A tyrosine on a loop, just past a strand flanked by helices, marks the binding site on this bacterial MobA-like NTP transferase domain-containing protein. All structures and effects described here are computed, not measured.

Target sequence: MRTDLILMASGYSRRFQGNKLLYELEGMPLIAHTLQKLASLKQDKLIVVTQYDEIAKLAIAYGAVVIANPYADEGQAASIRLGIAHSTGDQALLCVADQPYLKLSTLQKLLKRSDGEHIICTSCNGSYRNPAIFPRKYYRELLELQGEQGGKQLLKKYTETVLSVECDSHQLRDIDQKTDI

Starting minibinder: MRKEDLIAVLRRINGKYYLTYYFKYGDKEFVTEMAIPAEEFDKFLELAKEAYKKLEELVEKEE

The predicted pose of the binder on its target:
Amino acid sequence: MRTDLILMASGYSRRFQGNKLLYELEGMPLIAHTLQKLASLKQDKLIVVTQYDEIAKLAIAYGAVVIANPYADEGQAASIRLGIAHSTGDQALLCVADQPYLKLSTLQKLLKRSDGEHIICTSCNGSYRNPAIFPRKYYRELLELQGEQGGKQLLKKYTETVLSVECDSHQLRDIDQKTDI
Amino acid sequence: MRKEDLIAVLRRINGKYYLTYYFKYGDKEFVTEMAIPAEEFDKFLELAKEAYKKLEELVEKEE
Repeated sequence: MRTDLILMASGYSRRFQGNKLLYELEGMPLIAHTLQKLASLKQDKLIVVTQYDEIAKLAIAYGAVVIANPYADEGQAASIRLGIAHSTGDQALLCVADQPYLKLSTLQKLLKRSDGEHIICTSCNGSYRNPAIFPRKYYRELLELQGEQGGKQLLKKYTETVLSVECDSHQLRDIDQKTDI
Repeated sequence: MRKEDLIAVLRRINGKYYLTYYFKYGDKEFVTEMAIPAEEFDKFLELAKEAYKKLEELVEKEE
């Protein structure tokens, strides 16, 4: 079963001075923490969707292909649509770029739990979260997302059949401003 | 026509950079690829934006 890894990296850094994904955390850019783990999964495709030249350069260094996102102003759905439209595997793992504490072992558990049938997501304290795996049968709906919609819309729609991998809240911490570090 | 009917992809193969355009017209898919000099890497996103804009202009003329 082939999995495409899709890292959504087009978001704005509204509460940072400069691009938060390039902010150094423990000796490397914030996004590099996630890139390193995704590259370590050794799946056929690592896709990074971004509007930023520096992010594109970094992603290439980790072995990713980069999709240009000229529609980042329209919201996160455009990143998902572009990544899914370029996907050729049986399922897609959708990741956000601002979760630097996510463990490789959690990503490995998501892949191991995947069956090509169910949406597999992370969960914390009863809440479904990113990252999540979507089988190909859901791609049509992902391609219909608009604006600020994301994979959450499908998690909500299919809540009775979604399977989850529970993890601690620290792993899923989003970084939106410097005080979050 | 959808915005995803044109996708601009940057990849590195054997130390060289390539910009690949994937686009759809009807039931057919077309692929065009060009090498990008390392010093023009910064223009990848600008080149992609120009291609997207030109495609949107052509679609509008079909109406």

The 63-residue binder pairs its first strand with the target's through backbone hydrogen bonds, Ala8 to target Ala68 and Leu10 to target Val66. Its helix lies alongside, and its N-terminal loop meets that tyrosine, target Tyr71. Each variant is compared with the parent sequence, the best design so far. Residues are the binder's unless marked as the target's.

## Variant 1

The helix takes p.Phe44Tyr, p.Leu45Tyr and p.Ala48Lys. Phe44 covers target Ala56, Val66 and Ala68, Leu45 meets target Gln51 to Asp53 and Ala68, and Ala48 grazes target Ala68. The changes seem to hurt predicted binding badly. No reliable pose emerges, perhaps because larger, more polar groups crowd a mostly nonpolar patch.

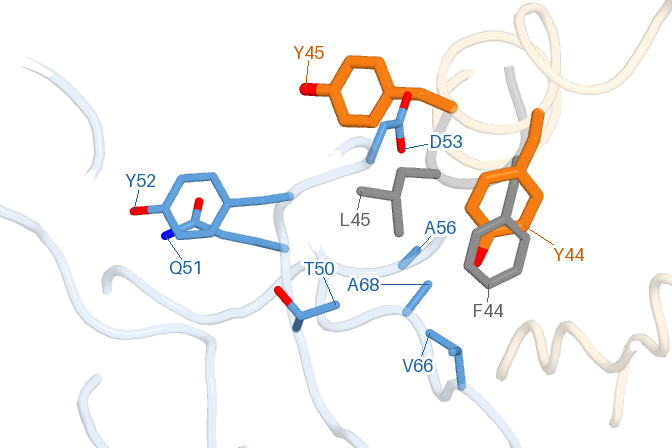
p.Leu45Tyr and p.Phe44Tyr near target Asp53, Ala56 and Ala68, with old side chains gray, new ones orange and target residues blue. Here and below, any dashes link polar atoms that lie close in one sampled model; the text counts only contacts that most of the models share.

## Variant 2

With p.Glu46Arg and p.Tyr52Met, the old glutamate has no steady contact, while the tyrosine touches target Pro70 and hydrogen-bonds to the target Ala68 backbone. The predicted consequence is a large gain, making this the parent sequence. Met52 packs against target Ala68 and Pro70 and forms a backbone hydrogen bond with target Tyr71. Flexible methionine may fit this loop better, though Arg46, despite lacking steady contact, could contribute.

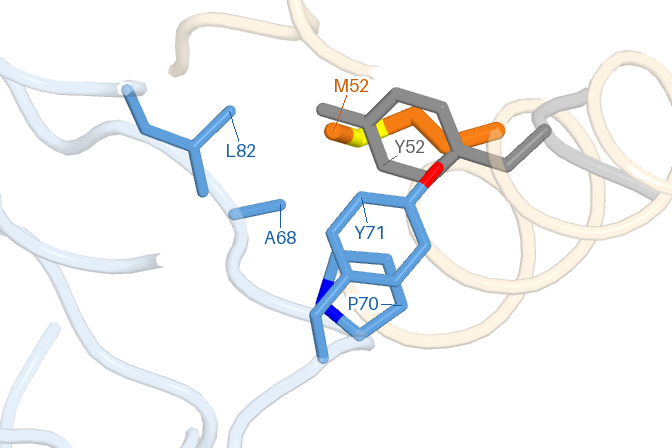
p.Tyr52Met beside target Ala68, Pro70 and Tyr71.

## Variant 3

Next, p.Arg11Gln and p.Met52Ser replace an arginine on target Val65 and the methionine on the target loop. They render the binder much less potent in prediction. Gln11 keeps its contact, but Ser52 only brushes target Pro70 and Tyr71, suggesting that serine is too short here.

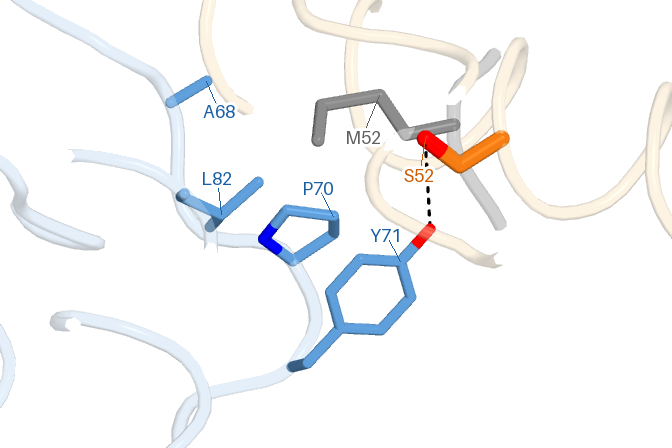
p.Met52Ser beside target Ala68, Pro70 and Tyr71.

## Variant 4

This variant combines p.Arg11His, p.Phe41Ile and p.Asp42Tyr. Arg11 touches target Val65, Phe41 covers target Ala56, Lys57 and Ile60, and Asp42 sits against the like-charged target Asp53. The model suggests far lower affinity and finds no dependable pose. Losing the broad Phe41 ring is one possible cause.

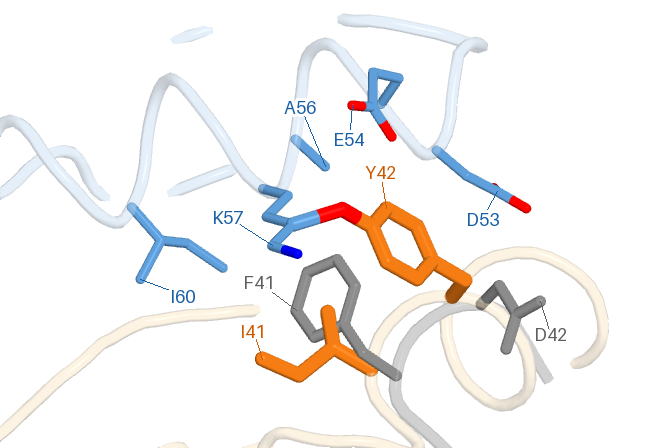
p.Asp42Tyr and p.Phe41Ile near target Asp53, Ala56, Lys57 and Ile60.

## Variant 5

The N-terminal loop takes p.Arg2Met and p.Lys3Ile. Arg2 hydrogen-bonds to the target Leu143 backbone, while Lys3 lies on target Tyr71 and pairs with target Glu74. Predicted binding is much worse than the parent's. The pose becomes uncertain, plausibly because nonpolar side chains cannot replace those polar links.

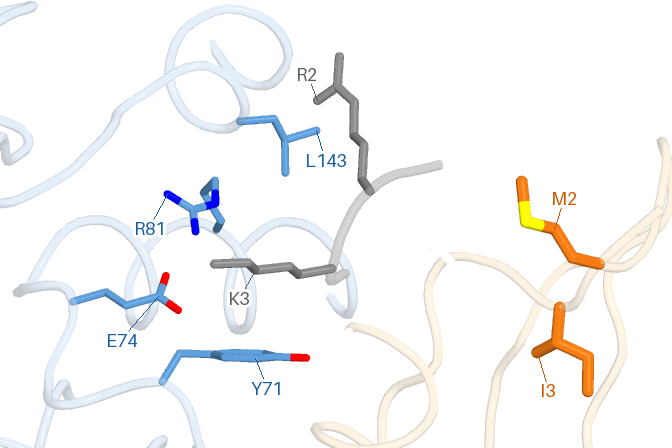
p.Lys3Ile and p.Arg2Met, laid onto the parent's pose, near target Tyr71, Glu74 and Leu143.

## Variant 6

Here p.Ala8Met, p.Arg11Lys and p.Leu45Glu alter a strand-pairing alanine, the arginine on target Val65 and the leucine on target Asp53 and Ala68. They seem to hurt predicted binding severely, leaving no credible pose. Glu45 may be repelled by target Asp53, and Met8 may crowd the paired strands.

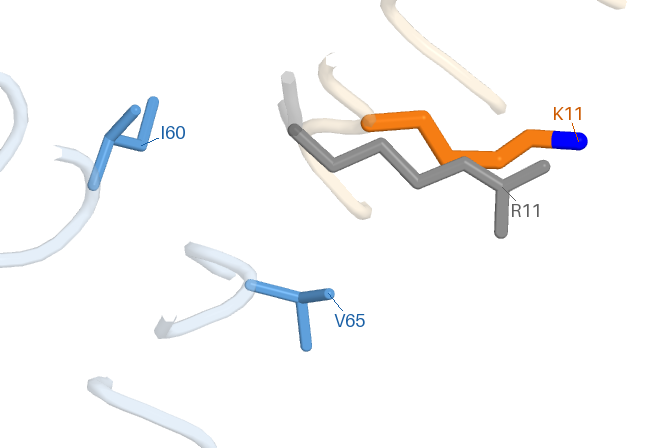
p.Arg11Lys, laid onto the parent's pose, near target Ile60 and Val65.

## Variant 7

The changes are p.Glu4Tyr, p.Ile7Phe and p.Lys49Tyr. Glu4 forms a salt bridge with target Arg81, Ile7 nestles among target Ile67, Leu82 and Ala85, and Lys49 hydrogen-bonds to the target Gln51 backbone. Complex formation suffers a large predicted loss. The binder shifts: Tyr49 spreads over target Thr50 to Asp53, Phe7 leaves target Ile67, and Lys3 loses its partners. Three new rings may not fit the original arrangement.

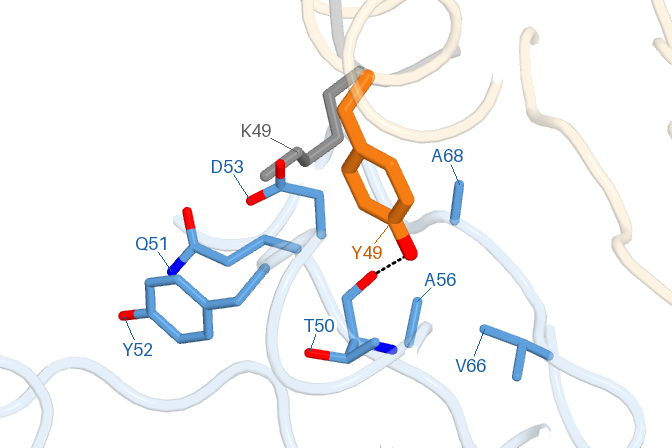
p.Lys49Tyr, with the old binder laid onto the new pose, near target Thr50 to Asp53 and Ala68.

## Variant 8

This variant introduces p.Glu4His, p.Val9Thr and p.Leu45Phe. Glu4 pairs with target Arg81, Val9 touches target Val65 and His86, and Leu45 meets target Asp53 and Ala68. The binder is predicted to be more potent and becomes the parent sequence. His4 gives up the salt bridge and Thr9 keeps valine's contacts. Phe45 extends to target Thr50, Gln51, Tyr52 and Ala56, so fuller packing there is the likeliest explanation.

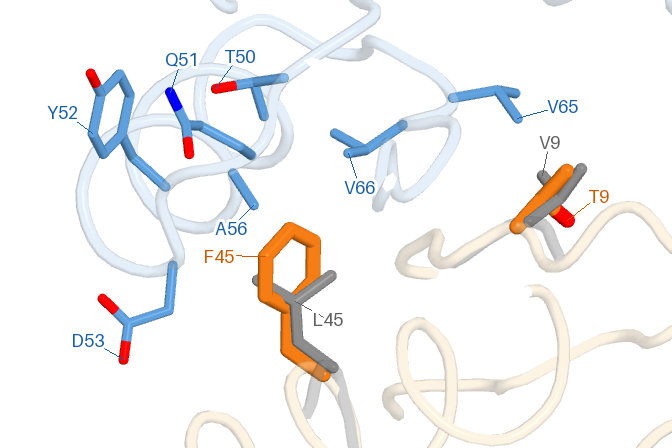
p.Leu45Phe and p.Val9Thr near target Thr50 to Asp53, Ala56 and Val65.

## Variant 9

Together, p.Arg2Lys, p.Tyr22Gln and p.Phe45Leu replace an arginine now without steady contact, a tyrosine on target His86 and the new phenylalanine. Modelled affinity falls sharply. Leu45 misses target Thr50, Gln51 and Ala56, and Gln22 scarcely reaches target His86. Either lost ring could matter.

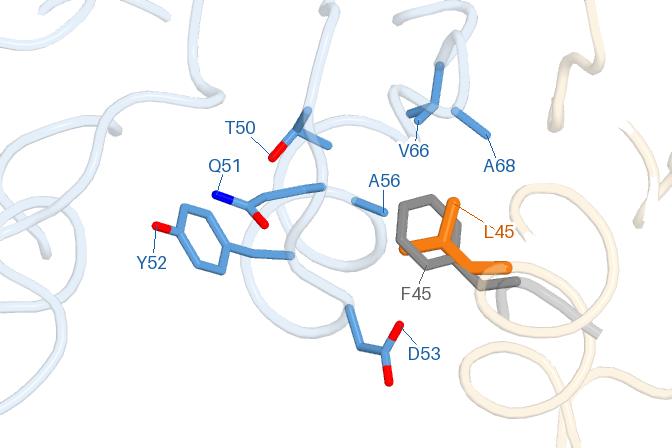
p.Phe45Leu near target Thr50 to Asp53, Ala56 and Ala68.

## Variant 10

Now come p.Lys24Asp, p.Ala48Ser and p.Lys49Gln. Lys24 grazes target Ala85 and Ala48 grazes target Ala68, while Lys49 bonds to target Gln51 and lies along target Ala68 to Pro70. Binding is predicted to be worse than the parent's. Gln49 keeps the hydrogen bond but loses target Ala68, and Asp24 makes no steady contact. These small differences do not clearly explain the decline.

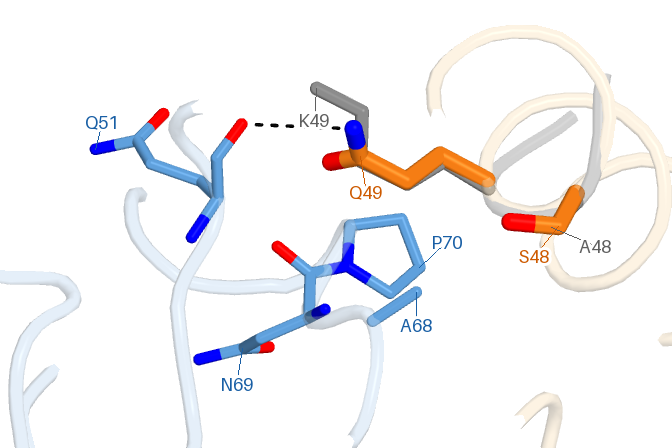
p.Lys49Gln and p.Ala48Ser near target Gln51 and Ala68 to Pro70.

## Variant 11

In p.Phe45Ile and p.Glu56Met, the departing residues are the ring beside target Asp53 and a glutamate hydrogen-bonded to target Tyr71. The pair seems to hurt predicted binding greatly. Met56 has no steady contact, Ile45 misses target Ala56, and Phe41 loses target Ala56 and Ile60. Branched isoleucine may seat the helix less well than a flat ring.

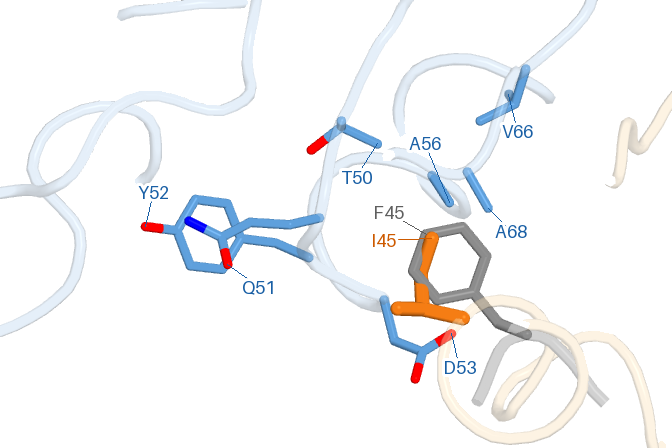
p.Phe45Ile near target Thr50 to Asp53, Ala56 and Ala68.

## Variant 12

This set is p.Leu10Val, p.Asp42Glu and p.Lys53Tyr. Leu10 pairs with target Val66, Asp42 lies between target Asp53 and Lys57, and Lys53 touches target Pro70 and Tyr71. The prediction shows little difference, and the parent stays. Val10 adds packing on target Ile60 and Val66, Glu42 loses a salt bridge to target Lys57, and Tyr53 keeps lysine's contacts. Gains and losses may cancel.

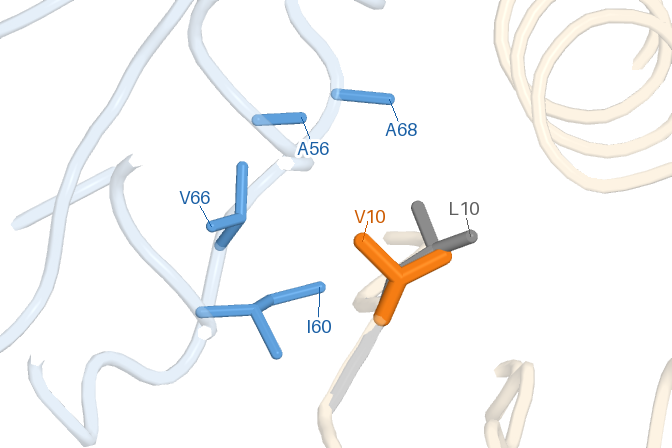
p.Leu10Val near target Ile60 and Val66.

## Variant 13

Both p.Thr9Phe and p.Ala48Leu add bulk, where threonine touches target Val65 and His86 and alanine grazes target Ala68. They render the binder far less potent in prediction, with no trustworthy pose. One or both positions probably lack room.

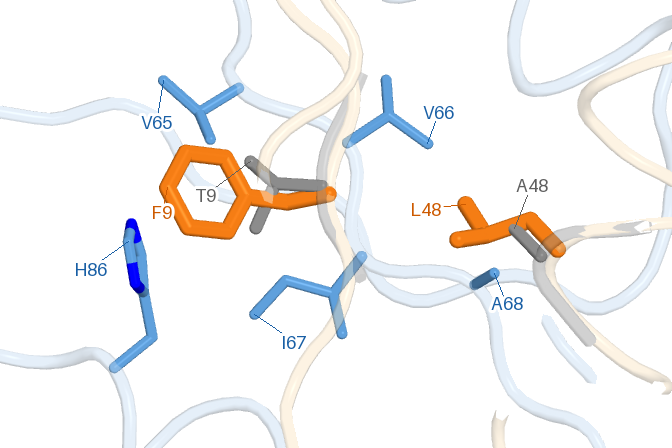
p.Thr9Phe and p.Ala48Leu near target Val65, Ala68 and His86.

## Variant 14

Here p.Arg2Glu and p.Ala8Tyr replace an arginine without steady contact and the alanine paired with target Ala68. The model suggests much lower affinity. Tyr8 keeps the backbone bond and packs on target Ala68, but the binder moves, and Thr9 and Tyr22 leave target His86. The ring may force that shift, although the charge reversal could also matter.

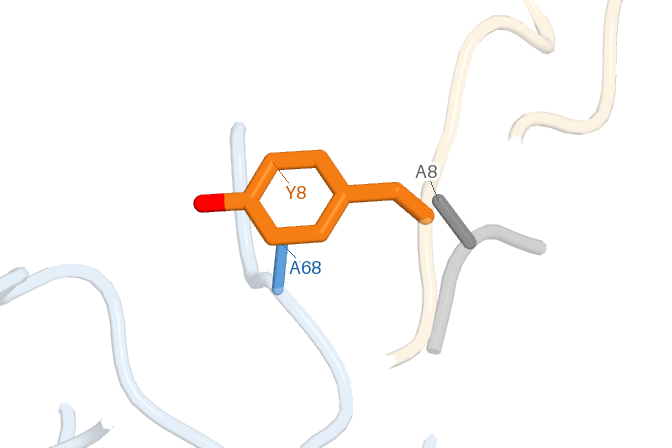
p.Ala8Tyr beside target Ala68.

## Variant 15

The second strand takes p.Tyr22Phe and p.Lys24Met, where tyrosine rests on target His86 and lysine skims target Ala85. Predicted binding roughly equals that of the parent, which is retained. Phe22 keeps its contact and Met24 has no steady one, so the hydroxyl and the charge both appear dispensable.

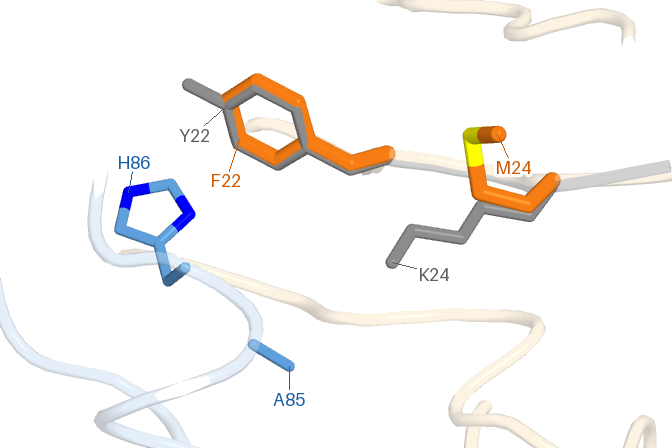
p.Tyr22Phe and p.Lys24Met near target Ala85 and His86.

## Variant 16

With p.Arg11Tyr and p.Glu56Trp, the old arginine touches target Val65, and the glutamate bonds to target Tyr71 close to target Glu74. The changes seem to help predicted binding, giving a new parent sequence. Tyr11 stays on target Val65, Trp56 only skims target Tyr71, and Arg46 gains a salt bridge to target Asp53, while Met52 loses its loop contacts. Relief of charge repulsion alone is an unconvincing reason, since variant 11 also removes Glu56; the contacts leave the cause open.

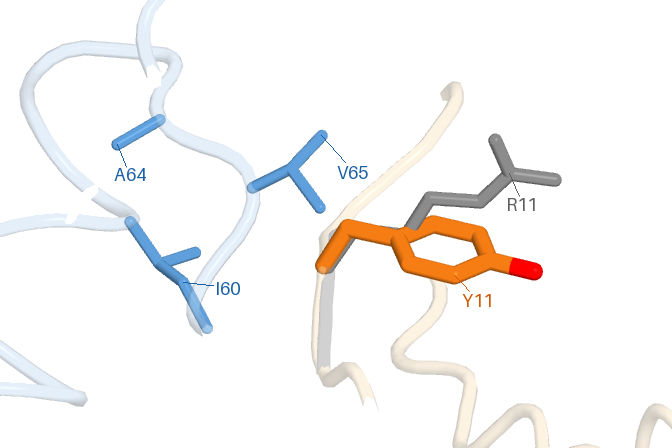
p.Arg11Tyr near target Ile60, Ala64 and Val65.

## Variant 17

The changes p.Ile7Ala and p.Trp56Met replace the isoleucine among target Ile67, Leu82 and Ala85 and the tryptophan skimming target Tyr71. The predicted consequence is a large loss. Met56 packs on target Tyr71, but Ala7 merely brushes target His86, and Lys3 loses target Tyr71 and Glu74. Emptying the hydrophobic pocket probably loosens the neighbouring loop.

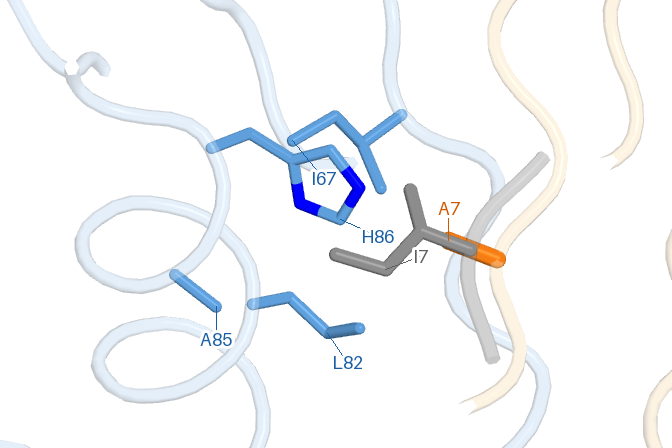
p.Ile7Ala near target Ile67, Leu82, Ala85 and His86.

## What the target wants

The best design is variant 16, carrying p.Glu4His, p.Val9Thr, p.Arg11Tyr, p.Leu45Phe, p.Glu46Arg, p.Tyr52Met and p.Glu56Trp. Its interface is confidently modelled, and it is predicted to bind far better than the starting design.

Final sequence: MRKHDLIATLYRINGKYYLTYYFKYGDKEFVTEMAIPAEEFDKFFRLAKEAMKKLWELVEKEE

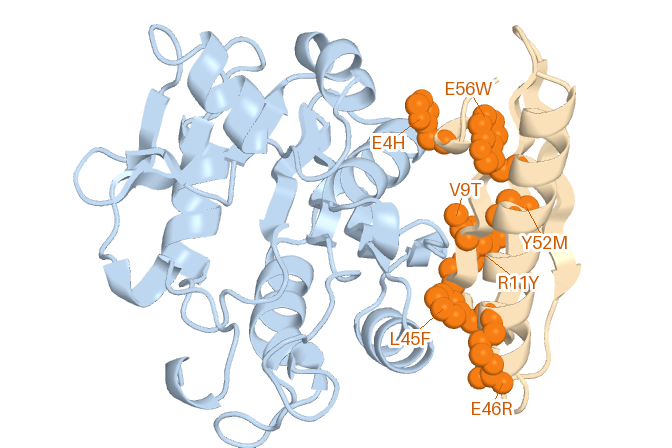
The final complex, with the target pale blue, the binder pale orange and side chains that differ from the start as orange spheres.

Every variant combines changes, so single-position preferences are inferences. The predictions favor a strand paired with target Val66 and Ala68, with small residues at 8 and 9 and isoleucine at 7 against target Ile67, Leu82 and Ala85. They favor aromatic rings at 45 across target Thr50 to Asp53 and Ala56, at 41 on target Ala56 and Ile60, and at 22 on target His86.

Around that core, they favor Lys3 at target Tyr71 and Glu74, Arg46 near target Asp53, and Lys49 reaching the target Gln51 backbone. Tyr11, Met52 and Trp56 are worth keeping, though their separate contributions are unresolved. The predictions argue against bulk at 8, 9 or 48, an acid or smaller aliphatic residue at 45, serine at 52, and either shrinking or enlarging Ile7.